The target is the ethyl tert-butyl ether degradation protein EthD from an unclassified Novosphingobium.

Target sequence: MLKLAILVRRNPALTRQQFREYLSTHHAALVRACPASSVYVRRYVQSFVQPDEHQSHDGSAVRYDALVELWFDDLQQMQAFYTDPDYVANVKPDEPNFADIANCSFMITEENRVV

Starting nanobody, numbered sequentially along the chain: QVQLQESGGGLVQAGGSLRLSCAASGNTSGIYNMGWYRQAPGKERELVASITRDGSTGYADSVKGRFTISRDNAKNTVYLQMNSLKPEDTAVYYCAATDTRYVGGGYYPTIVDVYWGQGTQVTVSS

Co-folded model of the target and the binder:
């Protein structure tokens, strides 16, 4: 099981509230409607930074507005999802509407369950 | 530019089998994901099966155990073996391929292009 973790910086034209509403409703609906999602994606979770969280534990500015996590069986299944023709045509073009893509961080991870 | 040519469709009785082929020609070196979609009249196009260059496969739940996708990278051809066909499998079957490049360790693909075939009719009679 492989997890893609995306630290999402919102499109600067949106407030945090507008970003949360757009990603959790409109973009999520596009992901659910994409036929490749049920073939490749095992779990999809959006985690939004709480409205009042402007500083990290060390006083530095919080840089991201959401953590988006997707689970796949392996790397090849993840790559198949993101290269799927329907995903590319219908889901990928929506990303700039809510995200500042160049300032997002993408991490391919393996989970270690401690508890 | 890439062209996709489907073949192997036709009329078959329920319980029968068909084998679809899709040959890719042109500049195929970047083709990573190839697969089959289908669309029945009045329905949305759905993903049936797909295969990556390294042989990783995905199937719709409705076809698992009945359909098998395979790929011959030397011929740039993908095959769909369809067994135990049902009237519900009646549709136009489209081949599709995505030409892509990964940068920065392969985390986020750069899509070069997406290609679709013209489709081949599969009709399953009861």
């Amino acid at each position: 099981m492989l997890k893609l973790a995306i630290l999402v910086r919102r499109n600067p034209a949106l407030t945090r509230q507008q970003f949360r509403e757009y990603l959790s409703t409109h973009h999520a609906a596009l992901v659910r409607a994409c036929p490749a999602s049920s073939v490749y994606v095992r779990r999809y979770v959006q985690s939004f930074v709480q409205p009042d969280e402007h500083q990290s534990h060390d006083g530095s500015a919080v840089r991201y507005d959401a953590l988006v996590e997707l689970w796949f069986d392996d790397l090849q299944q993840m790559q198949a999802f993101y290269t799927d023709p329907d995903y590319v045509a219908n889901v990928k073009p929506d990303e700039p509407n809510f995200a500042d893509i160049a300032n997002c961080s993408f991490m391919i991870t393996e989970e270690n369950r401690v508890v | 530019q890439v062209q996709l040519q489907e073949s192997g469709g036709g009329l078959v009785q329920a319980g029968g089998s068909l084998r679809l082929s899709c040959a890719a020609s042109g500049n195929t070196s970047g083709i990573y994901n190839m697969g089959w979609y289908r669309q029945a009249p009045g329905k949305e196009r759905e993903l049936v099966a797909s295969i990556t260059r390294d042989g990783s496969t995905g199937y719709a739940d409705s076809v698992k155990g009945r359909f098998t996708i395979s790929r011959d990278n030397a011929k740039n051809t993908v095959y769909l073996q369809m067994n135990s066909l049902k009237p519900e499998d009646t549709a136009v079957y489209y081949c599709a391929a995505t030409d892509t490049r990964y940068v920065g360790g392969g985390y986020y693909p750069t899509i070069v292009d997406v290609y679709w075939g013209q489709g081949t009719q599969v009709t399953v009679s009861s």

All structures and binding outcomes here are computational predictions, and none has been measured.

## Round 1: Tyr59

Tryptophan in place of Tyr59, in the binder's CDR2, is predicted to be harmless but no help, so the starting design remains the parent. Tyrosine only grazes the target's Val39, and the larger ring does the same. This position seems too peripheral for extra aromatic surface to matter.

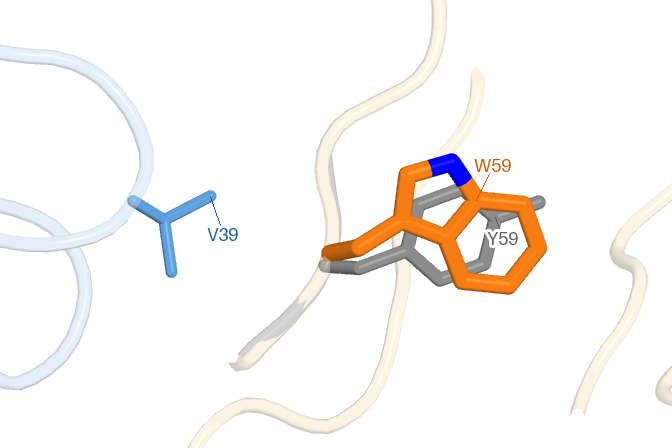
Tryptophan (orange) in place of the binder's Tyr59 (gray), with the target's Val39 (blue). In every panel, a dashed line is a polar contact in that particular model; the text goes by what most predictions agree on, which may be fewer bonds.

## Round 2: Tyr32

With glutamate in place of Tyr32 in CDR1, the predicted effect is negative, and the change is dropped. The tyrosine rests against the target's Gln79 and Thr83 and hydrogen bonds to Gln79. Glutamate keeps only a faint contact with Thr83. A flexible, charged side chain is probably a poor substitute for the broad face of a ring here.

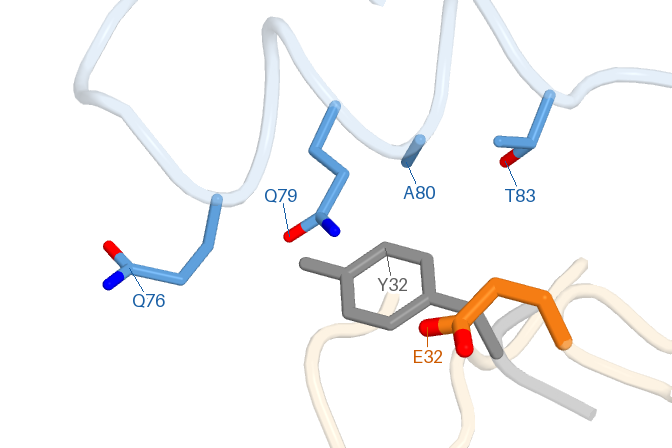
Glutamate in place of Tyr32, with target residues Gln76, Gln79, Ala80 and Thr83.

## Round 3: Thr98 and Tyr107

Leucine in place of Thr98 and glutamine in place of Tyr107, both in CDR3, give a poorer predicted binder, and neither is kept. In the parent, Thr98 sits against the target's Thr83 and hydrogen bonds to its backbone, while Tyr107 leans on the target's Ile108. The variant cannot be placed reliably, so its contacts are unknown. Leucine has no hydroxyl for that bond and glutamine offers less nonpolar surface than tyrosine, so either could be responsible.

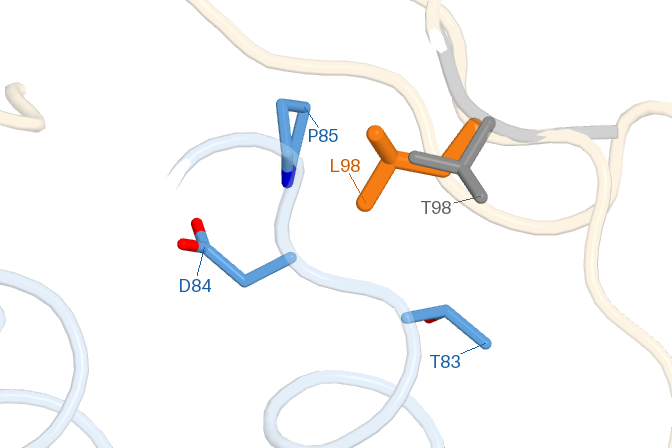
Leucine in place of Thr98, overlaid on the parent's pose, with target residues Thr83, Asp84 and Pro85.

## Round 4: Tyr32

Phenylalanine in place of Tyr32 is predicted to be helpful, and this design becomes the parent. The ring still lies against the target's Gln79 and Thr83, although the hydrogen bond to Gln79 disappears with the hydroxyl.

Together with the glutamate result, this suggests that the ring is the useful part of the residue. A hydroxyl must shed water to enter an interface, and the bond it makes there does not always repay that cost.

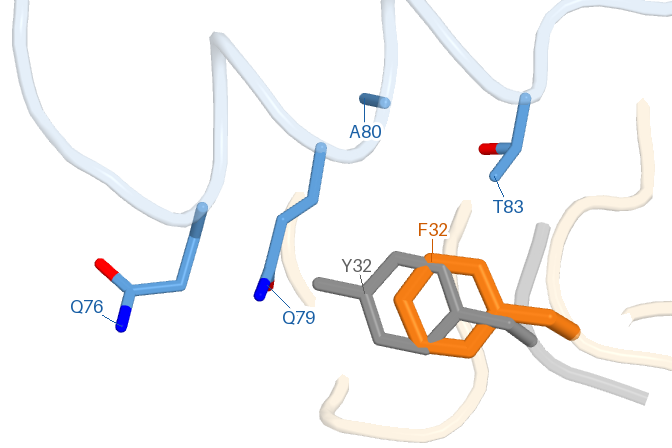
Phenylalanine in place of Tyr32, with target residues Gln76, Gln79, Ala80 and Thr83.

## Round 5: Thr98

Arginine in place of Thr98 has a strongly negative predicted effect, so threonine stays. The parent's small side chain fits against the target's Thr83 and bonds to its backbone, whereas the variant has no dependable binding arrangement. Reaching a backbone with so short a side chain requires a close approach, which probably leaves little room for a long, charged arginine.

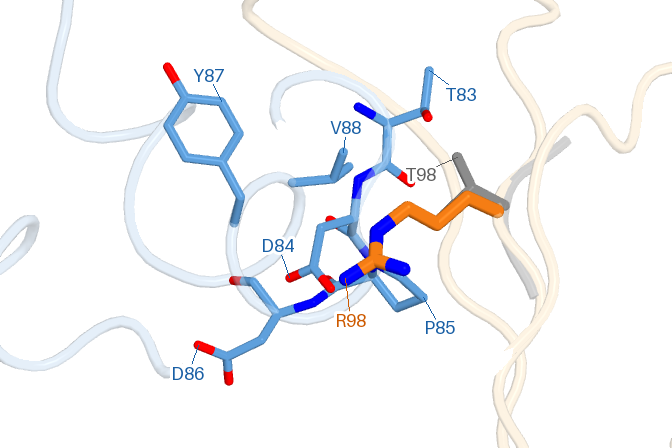
Arginine in place of Thr98, overlaid on the parent's pose, with target residues Thr83 through Val88.

## Round 6: Ser56 and Thr98

Aspartate in place of Ser56 in CDR2, together with leucine in place of Thr98, is predicted to be very harmful. The parent is unchanged. Its Ser56 touches the target's Gln76 and hydrogen bonds to Gln77, and its Thr98 bonds to the target's Thr83 backbone. How the variant would sit is uncertain. Leucine at 98 has now appeared in two poorer designs, but never alone, so its share of the loss is unclear.

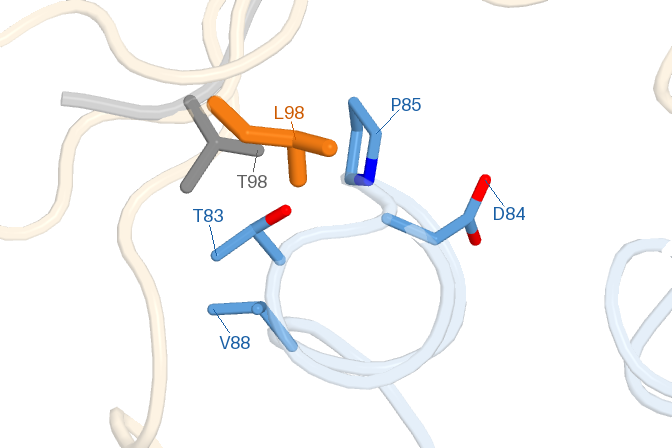
Leucine in place of Thr98, overlaid on the parent's pose, with target residues Thr83, Asp84, Pro85 and Val88.

## Round 7: Ile111

Threonine in place of Ile111 in CDR3 makes a poorer predicted binder and is set aside. Isoleucine nestles against the target's Val88 and Lys92, while threonine finds no lasting partner. Elsewhere, the binder's Thr98 and Val112 pick up the target's Pro85 and Val88 respectively, and its Leu47 loses the target's Pro35. The new contacts apparently cannot make up for losing isoleucine's nonpolar reach.

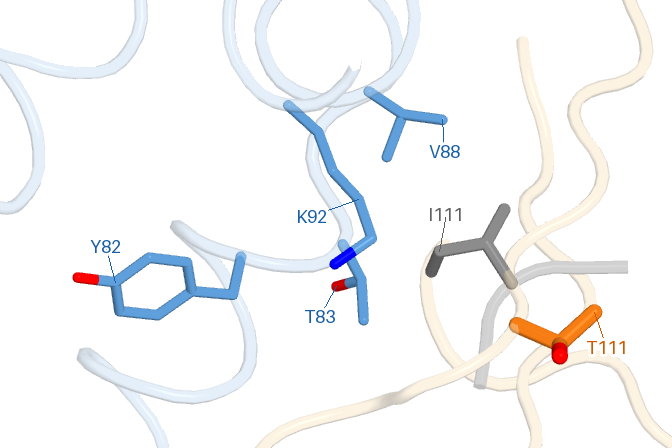
Threonine in place of Ile111, with target residues Tyr82, Thr83, Val88 and Lys92.

## Round 8: Gly105

For arginine in place of Gly105 in CDR3, the predicted effect is positive, and the change joins Phe32 in the parent. Glycine has no consistent contact with the target, while arginine brushes the target's Leu75, Gln79 and Ile108. Meanwhile, a salt bridge between the binder's Arg45 and the target's Asp86 is lost. Such light contacts do not fully explain the gain. Replacing a flexible glycine might also steady the loop.

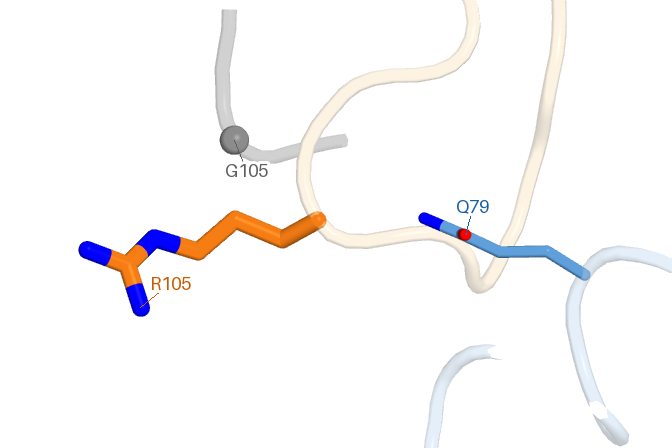
Arginine in place of Gly105, with the earlier binder overlaid on the new pose and the target's Gln79 shown.

## Round 9: Gly106 and Tyr108

Arginine in place of Gly106 and lysine in place of Tyr108, both in CDR3, are together predicted to be harmful and are not carried forward. Glycine skims the target's Met78 and Gln79, but arginine settles against nothing. Lysine turns tyrosine's hydrogen bond with the target's Glu95 into a salt bridge, and the binder's Arg45 regains its bridge to the target's Asp86.

New charge pairs do not guarantee a better prediction, perhaps because water competes well for exposed charges. The cost could come from either change.

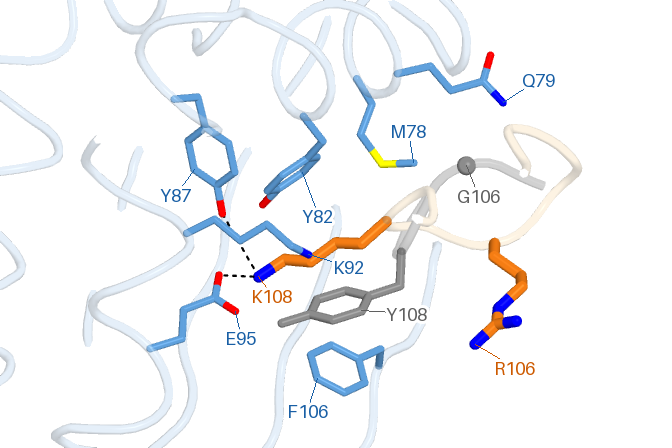
Lysine in place of Tyr108 and arginine in place of Gly106, with target residues including Met78, Gln79, Lys92 and Glu95.

## Round 10: Phe32 and Asn33

With glycine in place of Phe32 and phenylalanine in place of Asn33, the design is a far poorer predicted binder, and the parent keeps its CDR1. There, Phe32 covers the target's Gln79 and Thr83, while Asn33 hydrogen bonds to the target's Thr83 and Ala80 backbone. The variant yields no trustworthy complex. Removing both a useful ring and a hydrogen-bonding amide is a plausible cause, though this round cannot separate them.

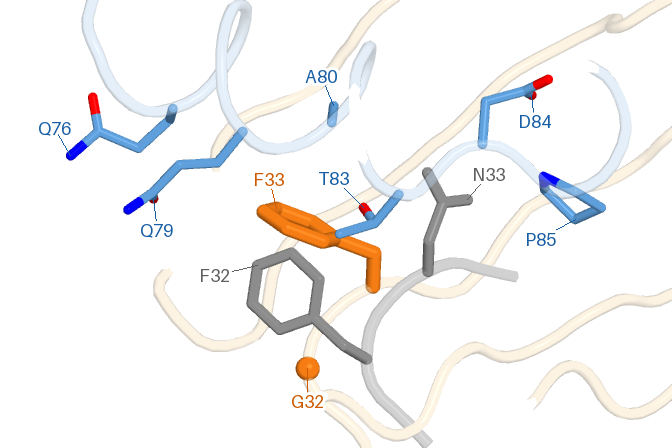
Phenylalanine in place of Asn33 and glycine in place of Phe32, with target residues including Gln79, Ala80 and Thr83.

## Round 11: Gly58 and Thr98

Phenylalanine goes in place of Gly58 in CDR2, and aspartate in place of Thr98. The predicted effect is strongly negative, and both are discarded. In the parent, Gly58 just reaches the target's Val39 and Tyr40, and Thr98 bonds to the target's Thr83 backbone. The variant's placement is too uncertain to read contacts from. A ring may not fit where glycine sits, and a charged aspartate cannot donate a hydrogen bond as threonine's hydroxyl can.

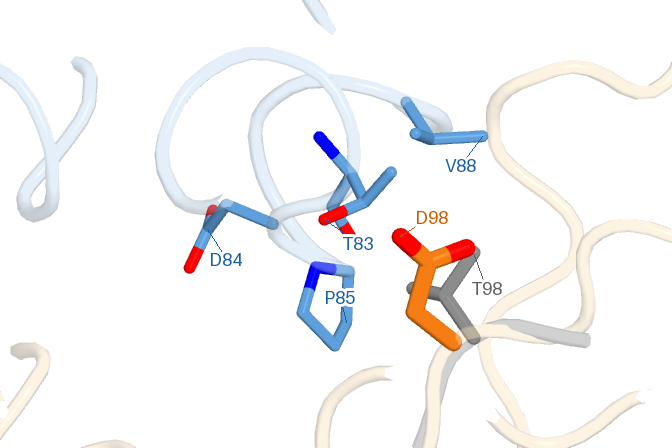
Aspartate in place of Thr98, overlaid on the parent's pose, with target residues Thr83, Asp84, Pro85 and Val88.

## Round 12: Gly104 and Pro109

Serine in place of Gly104 and tyrosine in place of Pro109, both in CDR3, have a neutral predicted effect, so the parent stands. Serine loses glycine's backbone hydrogen bond to the target's Gln79. Tyrosine keeps proline's contact with the target's Thr83 but not with Tyr82. The binder's Tyr107 also leaves the target's Ile108, and the binder's Tyr108 no longer bonds to the target's Glu95. The contacts do not explain why so much loss costs so little, though this stretch of loop may be adaptable.

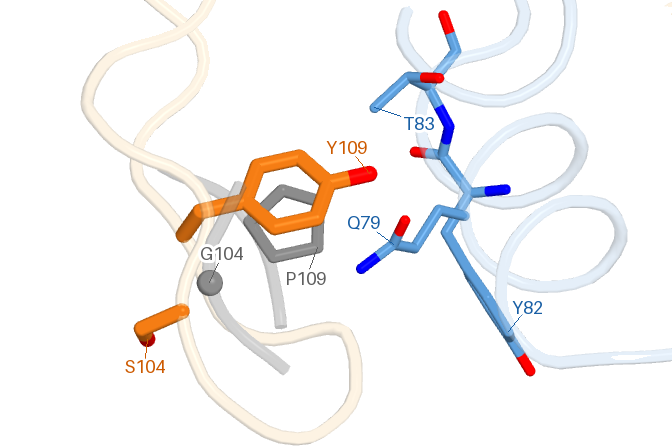
Tyrosine in place of Pro109 and serine in place of Gly104, with target residues Gln79, Tyr82 and Thr83.

## Round 13: Thr98 and Ile111

Pairing serine in place of Thr98 with glutamate in place of Ile111 is predicted to be harmful, and the pair is dropped. Serine preserves the bond to the target's Thr83 backbone but, lacking threonine's methyl group, loses the snug fit against that residue. Glutamate gives up isoleucine's contacts with the target's Val88 and Lys92, and the binder's Val112 again moves against Val88. Both changes remove nonpolar contact, and either or both may account for the result.

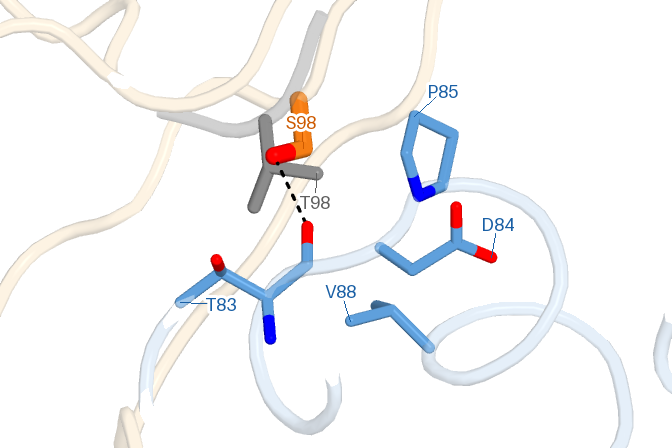
Serine in place of Thr98, with target residues Thr83, Asp84, Pro85 and Val88.

## Round 14: Gly106

Asparagine in place of Gly106 is predicted to be harmless, and with no gain it is not adopted. Glancing contact with the target's Met78 and Gln79 gives way to an equally light touch on its Ile108, while the binder's Arg105 settles against the target's Leu75. Position 106 appears to contribute little directly.

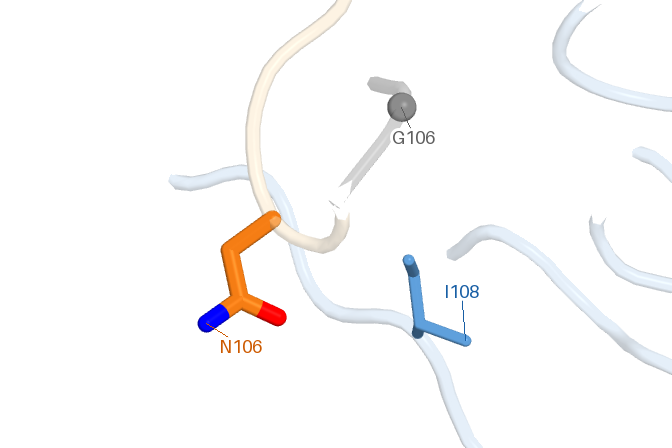
Asparagine in place of Gly106, with the earlier binder overlaid on the new pose and the target's Ile108 shown.

## Round 15: Ile111

Lysine in place of Ile111 produces a much poorer predicted binder, so isoleucine remains. Contact with the target's Val88 and Lys92 vanishes, and the binder's Pro109 comes away from the target's Thr83. The salt bridge from the binder's Arg45 to the target's Asp86 returns without rescuing the design.

Threonine, glutamate and lysine all fail to engage this patch, which points to a need for a hydrophobic side chain. Lysine may also be repelled by the target's Lys92.

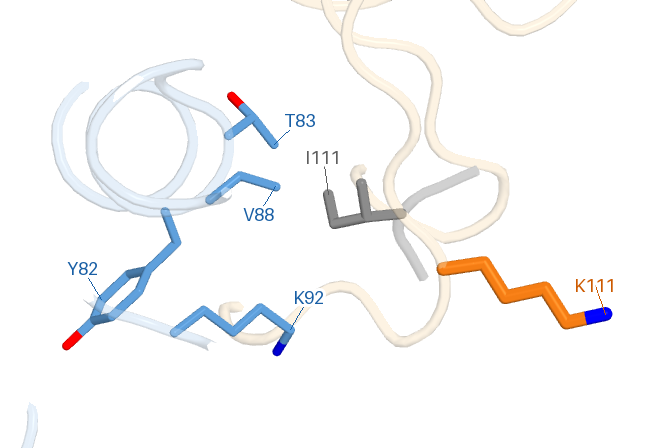
Lysine in place of Ile111, with target residues Tyr82, Thr83, Val88 and Lys92.

## Round 16: Asn33

Phenylalanine in place of Asn33, this time alone, is predicted to be very harmful and is rejected. The ring spreads across the target's Ala80, Thr83, Asp84 and Pro85, and the binder's Leu47 gains contact with the target's Tyr40. However, asparagine's hydrogen bonds to Thr83 and the Ala80 backbone are gone. Covering polar groups without giving them a partner probably costs more than the wider contact returns.

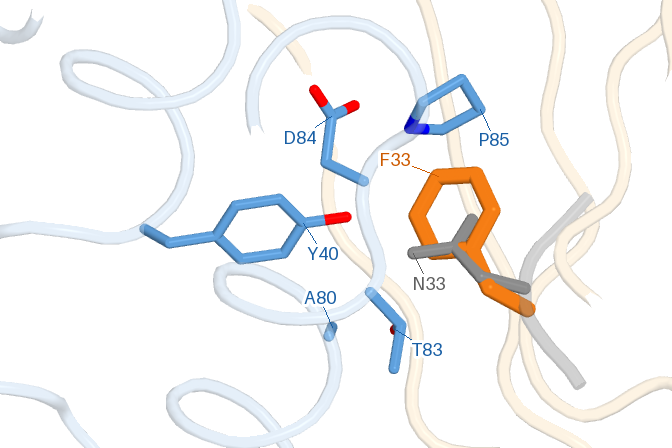
Phenylalanine in place of Asn33, with target residues Tyr40, Ala80, Thr83, Asp84 and Pro85.

## Round 17: Ala96 and Thr110

Histidine in place of Ala96 and aspartate in place of Thr110, both in CDR3, give a better predicted binder, which becomes the parent. Like alanine, histidine lies against the target's Pro85, and the binder's framework Tyr37 gains close contact with the target's Asp84. Neither residue at 110 holds on to the target. A ring may cover proline better than a methyl group does, but aspartate could act through loop shape or charge, so the credit belongs to the pair.

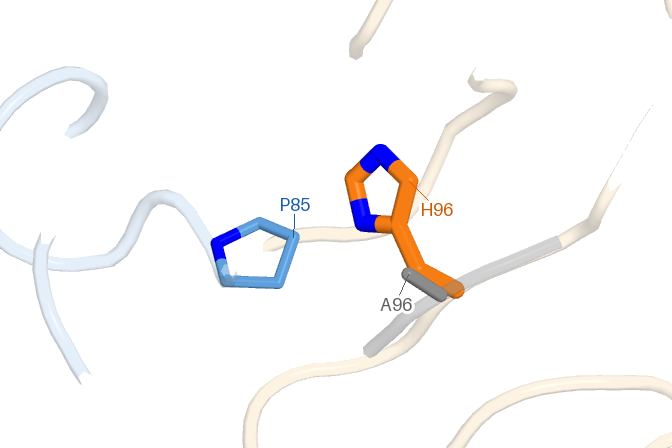
Histidine in place of Ala96, with the target's Pro85.

## Round 18: Asn33

With leucine in place of Asn33, the predicted effect is negative, and asparagine is retained. Leucine touches the target's Ala80 and Thr83, but its side chain cannot hydrogen bond to them. Other contacts shift too. The binder's Thr52 leaves the target's Ala80 to bond with Gln76, which the binder's Asp54 also meets. The binder's Pro109 loses the target's Thr83, and its Val112 replaces Ile111 against the target's Val88. Since leucine is close to asparagine in size, the missing amide is the likeliest explanation.

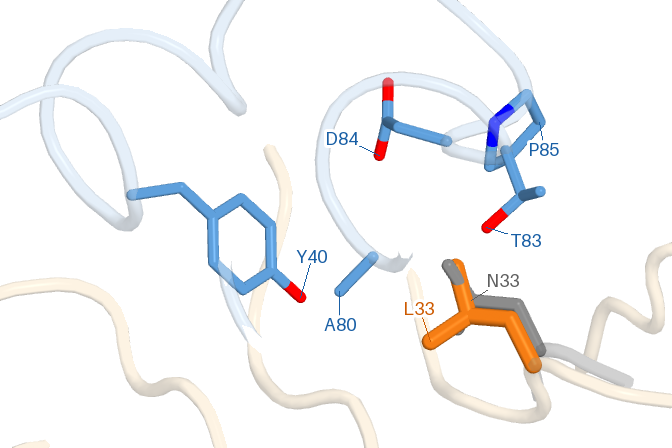
Leucine in place of Asn33, with target residues Tyr40, Ala80, Thr83, Asp84 and Pro85.

## The design and its target

The best design is the one from round 17, carrying phenylalanine in place of Tyr32, histidine in place of Ala96, arginine in place of Gly105 and aspartate in place of Thr110. It is a far better predicted binder than the starting nanobody, and its interface is modelled with confidence.

Final sequence: QVQLQESGGGLVQAGGSLRLSCAASGNTSGIFNMGWYRQAPGKERELVASITRDGSTGYADSVKGRFTISRDNAKNTVYLQMNSLKPEDTAVYYCHATDTRYVGRGYYPDIVDVYWGQGTQVTVSS

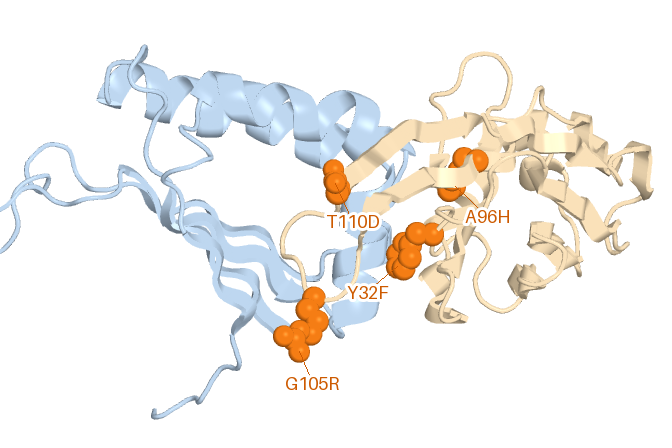
The whole final complex, with the target in pale blue, the binder in pale orange and the side chains that differ from the start as orange spheres.

The predictions favor a binder that fits closely around the target's Gln79 to Val88, with Thr83 at the center. Small polar side chains suit that center: the binder's Asn33 and Thr98 both hydrogen bond to the target's backbone. Nonpolar surface suits its surroundings, with phenylalanine at binder position 32 over the target's Gln79 and Thr83, and isoleucine at 111 against the target's Val88. Arginine at binder position 105 is also favored, as is His96 paired with Asp110, though the reasons are less clear.

In the model, the binder's Tyr37, Val114 and Trp116 surround the target's Pro85, while its Leu47 and Ser50 meet the target helix spanning Pro35 to Tyr40. No round tests those binder residues. Tryptophan at 59, asparagine at 106, and serine at 104 with tyrosine at 109 are tolerated without gain.

The predictions argue against removing the ring at binder position 32, putting a hydrophobic residue at 33, adding bulk or charge at 98, or making 111 polar. They favor keeping these close fits over trading them for extra surface or salt bridges.